The target was a reactive intermediate/imine deaminase from a Candidatus Saccharibacteria bacterium.

Target sequence: MTTQTFGPYSPIRQAGNTYYISGQVGVDPETKQAPADIASQTKQVMRNMQTVLAEAGLQLSDVVKVGIMLRDMADFTIVNETYQTYFEPPRPARSTVAVRELPRVGGENPILVEIEAIAHKSDAGGAQ

Starting nanobody, numbered sequentially rather than by an antibody scheme: EVQLVESGGGLVQAGGSLRLSCVASGIAVSIAFLAWYRQPPGNERDWVATIIDDKIAYADSVKGRFTVSRDNAKNTLYLQMNSLEPEDTATYYCWDLSRKIWGQGTLVTVSS

Predicted starting complex, target first:
């Protein structure tokens, strides 16, 4: 499955054992629309992140750092409530900021949240 | 209009069990973004658990003792509370985090 992009960048880039995942937004790749509310957009962001990770053979448990960009810091608590269902401890290191604007790629709805990530995968093979 | 109505609270002895219900109207619990919160007497509301799709997260203080489930046919969210302790005494609230709607709450009192 081709990972969606909205410009001249890679969805994911590998450098050694470290993977850099581009900021994901809550656009449904089938409908090309973002949901109207912040909780649903956050869910869609996490689903899109899982898709990108899976194409590189990675899981959310491989993510070690997350950057969250919000349109409005008033959404911080609801983003956390949604986000926390996707990560078991130990959770990734994280920064969160509010920004003036996010890309206008959500169709009828503005983009309210964007999440970027860094993942790490050890080459050490166990007896698996 | 979306409404959430909690029930099932009451007095229970320490070590006991209780199941709370949150009946939803105006939205299907199968697709809703739902959580349980509780407010101990004289304190702020504390997060208990959140369910979105098939993913559930629990507060550390209740993990292993409380279980969240849905009954889609009855449009109801449940909180099964086992091994209750006096510290679990609180008013329990159902919360729809996408619509920012609270239920009215149901009181649970755990006696020692």

All structures and binding outcomes here were computed, and none was measured in an experiment.

The first candidate combined T50S and D53F in the nanobody's CDR2. T50 had rested against the target's T85, and D53 had formed a salt bridge with its K43. The bottom line was far poorer predicted binding. No reliable bound arrangement emerged. Phenylalanine could not pair with the lysine's positive charge, a likely cost, though serine's missing methyl group may also have mattered.

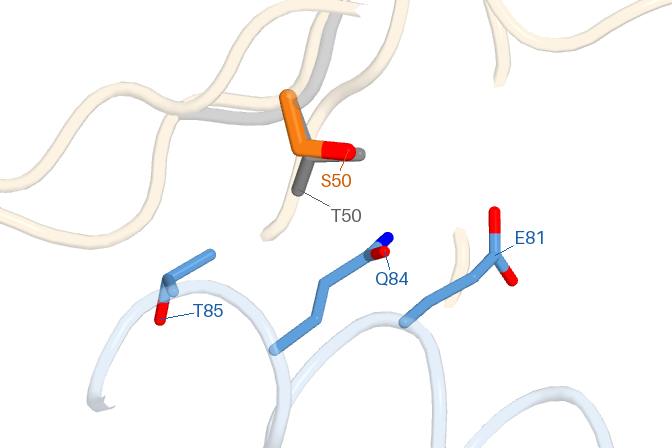
T50S overlaid on the earlier pose near target E81, Q84 and T85, with the old side chain gray, the new one orange and target residues blue. Throughout, dashed lines are the polar contacts of just the one model drawn; only those that persist from model to model count as bonds in the text.

The next candidate paired I52V with D53G, both in CDR2. I52 had packed against target T82, next to D53's salt bridge with target K43. Together, the mutations sharply weakened predicted affinity. The complex was too uncertain to interpret. Glycine removed the charge and may have loosened the loop, but its effect could not be separated from valine's.

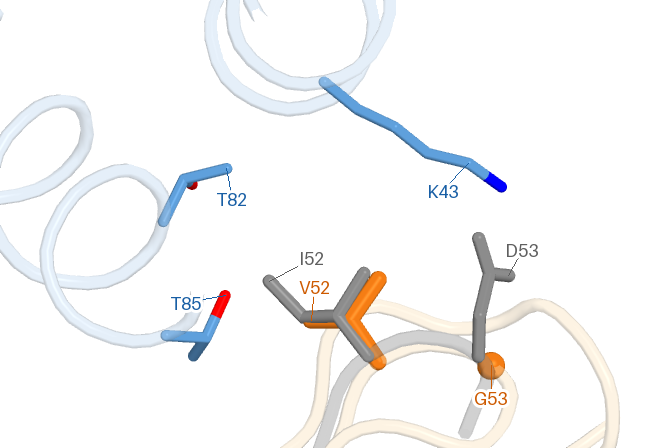
I52V and D53G overlaid on the earlier pose near target K43, T82 and T85.

S98Q altered a CDR3 serine that had only grazed target D37 and A39. This variant was predicted to associate more readily than the running best, and replaced it. Q98 lay against target D37 and hydrogen-bonded to S40, while the nanobody's W95 gained contact with target I78. Glutamine's longer polar side chain probably bridged a gap that serine could not.

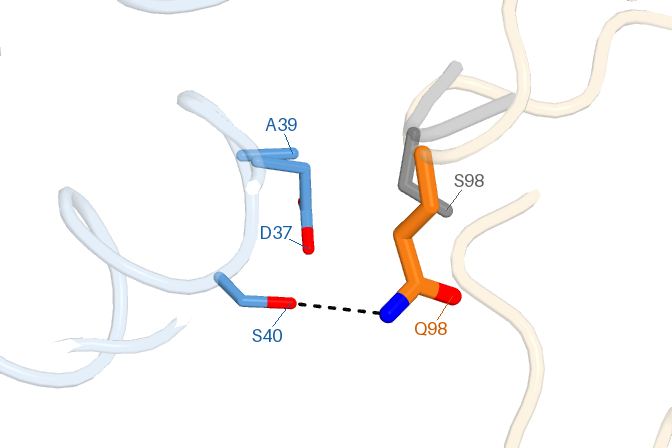
S98Q beside target D37, A39 and S40.

F33L, D53Y and L97R then changed every CDR at once. In CDR1, F33 had covered target A39, S40 and K43. D53 had paired with target K43, and CDR3's L97 had touched target E81. The upshot was much poorer predicted binding. The nanobody had no dependable placement, so nothing showed whether arginine could reach the glutamate. The lost aspartate was again a suspect.

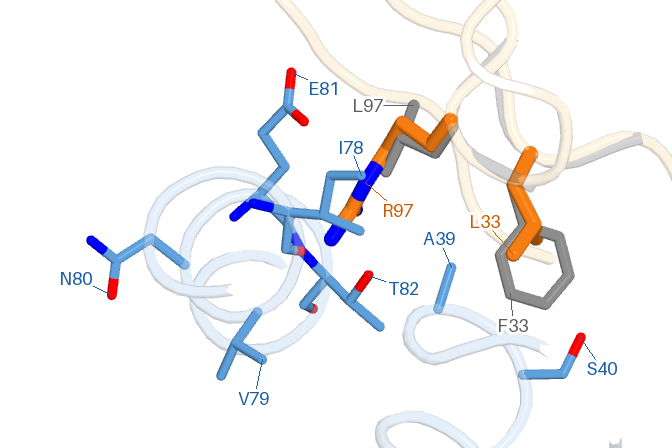
L97R and F33L overlaid on the earlier pose near target A39, S40 and I78 through T82.

Another candidate combined F33Y, D53F and W95Y. F33 and D53 had both engaged the target's helix around K43, while W95 in CDR3 had packed on target I78 and hydrogen-bonded to E81. These mutations greatly reduced predicted affinity. No convincing complex formed. Both tyrosines preserved aromatic character, making the loss of charge at 53 the most drastic chemical change, though not a proven cause.

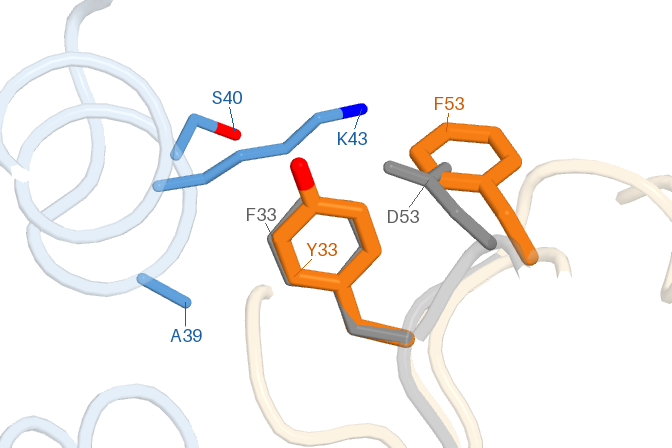
F33Y and D53F overlaid on the earlier pose near target A39, S40 and K43.

W95N on its own replaced the tryptophan that met target I78 and E81 with a small amide. The variant was predicted to associate less readily than the running best. The nanobody adopted a different pose, with N95 hydrogen-bonding to target Q59. The large ring may have helped hold the original arrangement.

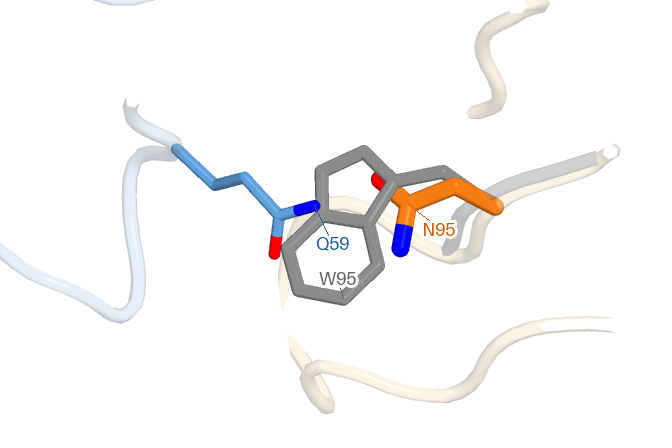
W95N near target Q59, with the old binder overlaid on the new pose.

I52V was then tested alone, trimming the side chain that had rested on target T82. The net result was essentially unchanged predicted binding, and the mutation was not kept. V52 touched target T82 and T85, and the nanobody's T50 gained contact with target E81. Valine apparently filled the space adequately, which pointed to D53G as the trouble in their earlier pairing.

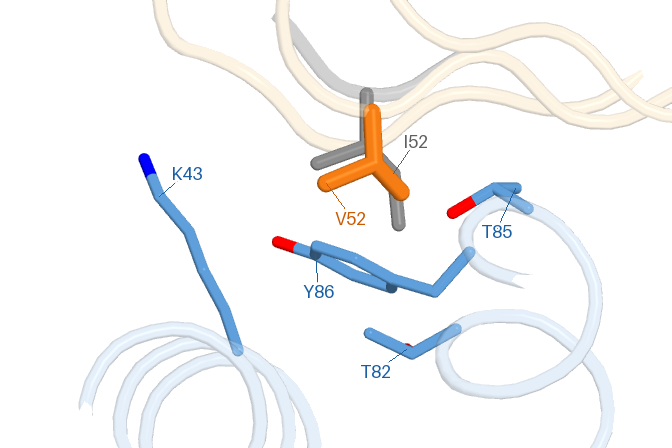
I52V beside target K43, T82, T85 and Y86.

The following candidate joined I52V to F33I and K55Y. I52 had touched target T82, F33 had covered target A39, S40 and K43, and CDR2's K55 had lain along target T85 and Y86. The combination improved predicted affinity and became the running best.

I33 retained target A39 and K43, and V52 nestled among target K43, T82, T85 and Y86. Y55 kept the lysine's contacts and added a hydrogen bond to target Q50. The unchanged D53 now packed against target K43 and extended its salt bridging to R47, although W95 lost touch with target I78. Smaller side chains at 33 and 52 may have let CDR2 settle closer, but no single mutation could be credited.

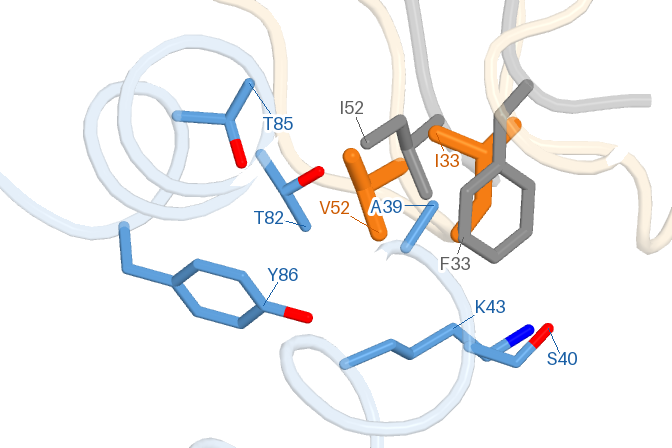
F33I and I52V beside target A39, S40, K43, T82, T85 and Y86.

W95E and Q98L came next, in CDR3. W95 by then only brushed target E81, while Q98 touched target D37 and hydrogen-bonded to S40. The variant was predicted to associate far less readily than the running best. Its position on the target was unresolved. Glutamate may have been repelled by target E81, and leucine could not supply glutamine's hydrogen bond.

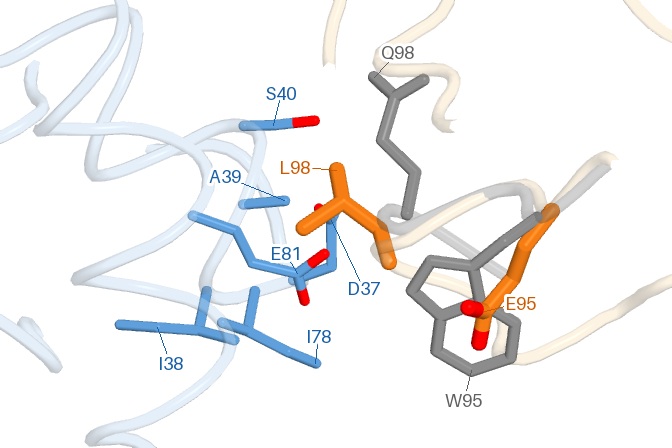
Q98L and W95E overlaid on the earlier pose near target D37 through S40, I78 and E81.

L97K with Q98V changed adjacent CDR3 residues. L97 had packed against target I78 and E81, and Q98 had engaged target D37 and S40. The outcome was much poorer predicted binding. No trustworthy pose was found. Lysine put a charge where leucine had met a hydrophobic side chain, and valine was short and nonpolar, so either could have been responsible.

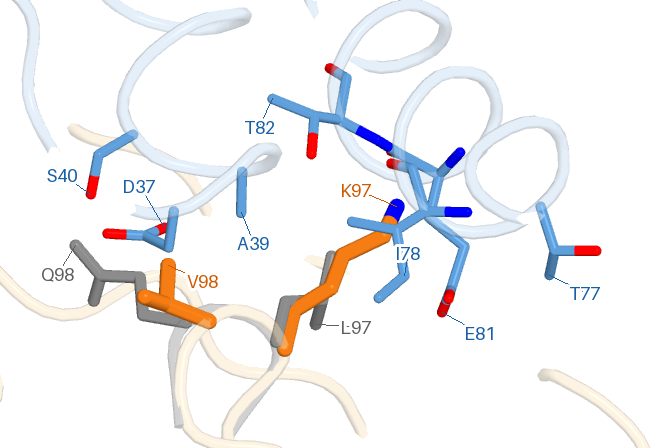
L97K and Q98V overlaid on the earlier pose near target D37, A39, S40, T77, I78, E81 and T82.

I33H was combined with Y55R. I33 had contacted target A39 and K43, while Y55 had packed on target T85 and Y86 and hydrogen-bonded to Q50. The pair markedly weakened predicted affinity. Both new residues kept their predecessors' packing partners, but the bond to target Q50 disappeared. V52 also lost target T85 and Y86, and L97 lost target I78. The more polar histidine may have seated poorly, although arginine's share was unknown.

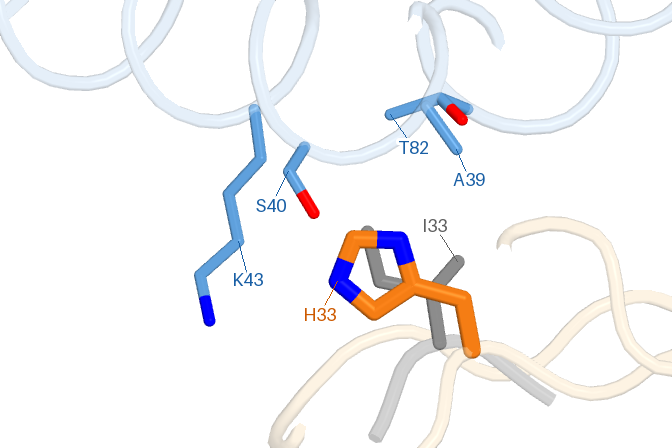
I33H beside target A39, S40, K43 and T82.

D53A alone removed the carboxylate that had formed salt bridges with target K43 and R47. This variant was predicted to associate far less readily than the running best. It yielded no credible complex. With nothing else changed, this was the clearest evidence that the aspartate anchored the interface, and its loss could account for the earlier results involving position 53.

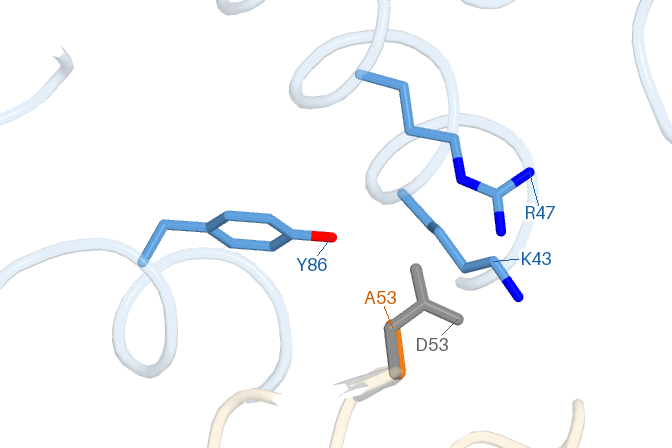
D53A overlaid on the earlier pose near target K43, R47 and Y86.

W95H put a smaller ring in place of the tryptophan, which only skimmed target E81. The bottom line was poorer predicted binding. H95 made no consistent contact with the target. So slight a lost contact hardly explained the decline, and tryptophan may instead have supported the shape of CDR3.

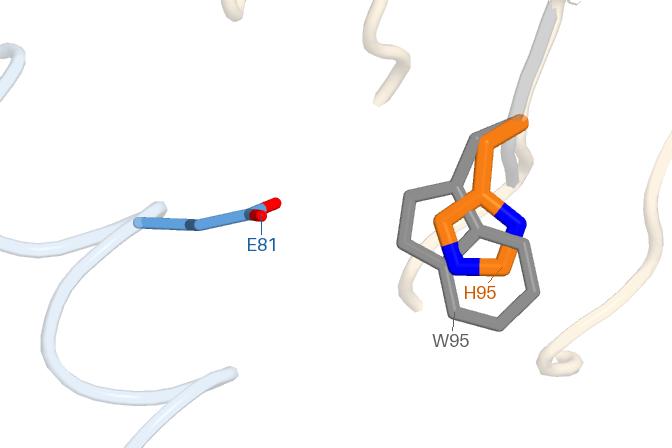
W95H near target E81.

V52L, I56P and Q98L were introduced together. V52 had sat among target K43, T82, T85 and Y86, CDR2's I56 had scarcely reached target T85, and Q98 had met target D37 and S40. The set substantially lowered predicted affinity. The binding geometry became uncertain. Leucine might have fitted badly at 52, proline might have distorted the backbone, and Q98L again removed a hydrogen-bonding group.

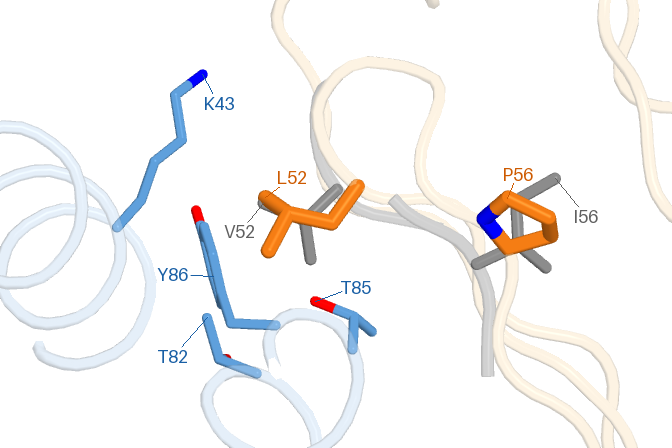
V52L and I56P overlaid on the earlier pose near target K43, T82, T85 and Y86.

I31T, T50D and D53V formed the next candidate. CDR1's I31 had lightly touched target K43, T50 had rested on target T85, and D53 had paired with target K43 and R47. The variant was predicted to associate much less readily than the running best. No well-defined pose remained. Losing D53 was probably enough, and an aspartate at 50, close to target E81, evidently could not stand in for it.

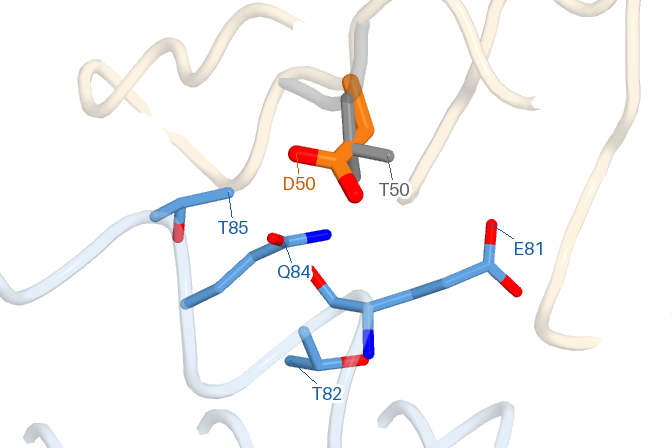
T50D overlaid on the earlier pose near target E81, T82, Q84 and T85.

Y55R was then paired with L97Y. Y55 had hydrogen-bonded to target Q50 and lain on T85 and Y86, while L97 had packed against target I78 and E81. The result was improved predicted binding, making this the running best.

Y97 kept leucine's contacts, reached target A39 and hydrogen-bonded to target E81. R55 stayed on target T85 and Y86 without the bond to Q50. Elsewhere, T50 gained target T82, K100 lost target I78, and D53 stopped packing on target K43 but kept its salt bridges. Tyrosine's ring and hydroxyl plausibly suited this mixed hydrophobic and acidic patch, though neither mutation was tested alone. Arginine's presence here also shifted suspicion toward histidine in the I33H candidate.

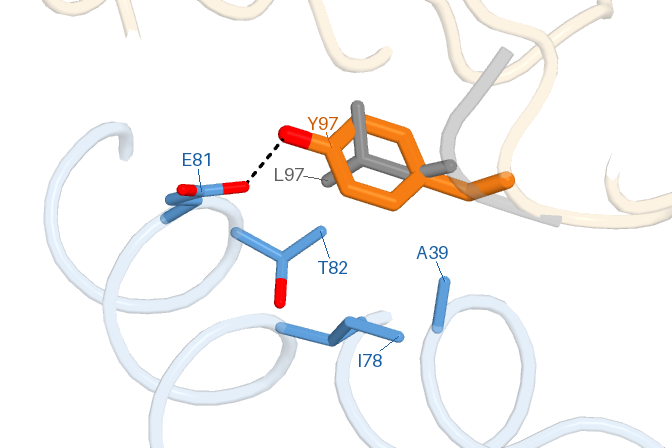
L97Y beside target A39, I78, E81 and T82.

T50H and V52W enlarged CDR2 residues facing the target. T50 had contacted target E81, T82 and T85, and V52 had fitted among target K43, T82, T85 and Y86. The mutations severely weakened predicted affinity. The nanobody could not be placed with confidence, probably because the rings crowded a closely packed surface.

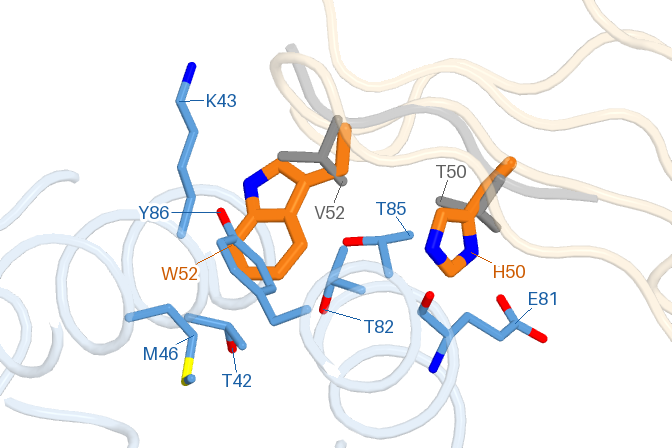
V52W and T50H overlaid on the earlier pose near target T42, K43, M46, E81, T82, T85 and Y86.

The best design overall was therefore the Y55R and L97Y candidate. It differed from the start by F33I, I52V, K55R, L97Y and S98Q, and had a confidently modelled interface and far better predicted binding.

Final sequence: EVQLVESGGGLVQAGGSLRLSCVASGIAVSIAILAWYRQPPGNERDWVATIVDDRIAYADSVKGRFTVSRDNAKNTLYLQMNSLEPEDTATYYCWDYQRKIWGQGTLVTVSS

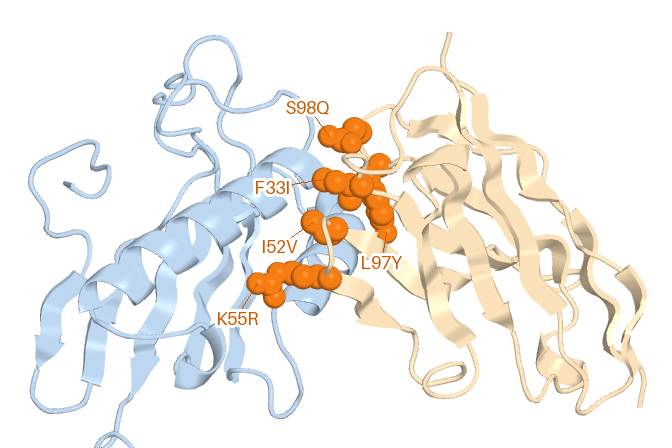
The final complex, with the target pale blue, the nanobody pale orange and side chains that differ from the start shown as orange spheres.

Against this target, the predictions favored above all an aspartate at nanobody position 53, facing target K43 and R47. Around it they favored compact side chains: isoleucine at 33 against target A39 and K43, and threonine at 50 and valine at 52 against the helix bearing target T82 and T85. Position 55 accepted lysine, tyrosine or arginine, each able to lie along target T85 and Y86.

In CDR3, the predictions favored tryptophan at 95, tyrosine at 97 to cover target I78 and hydrogen-bond to E81, and glutamine at 98 to reach target S40. The framework's Y37 and W47, never varied, also engaged target E81.

The predictions argued most clearly against removing the charge at 53 or shrinking W95. With less certainty, because these changes came in combinations, they also disfavored bulky rings at 50 and 52, histidine at 33, positive charge at 97 and nonpolar residues at 98.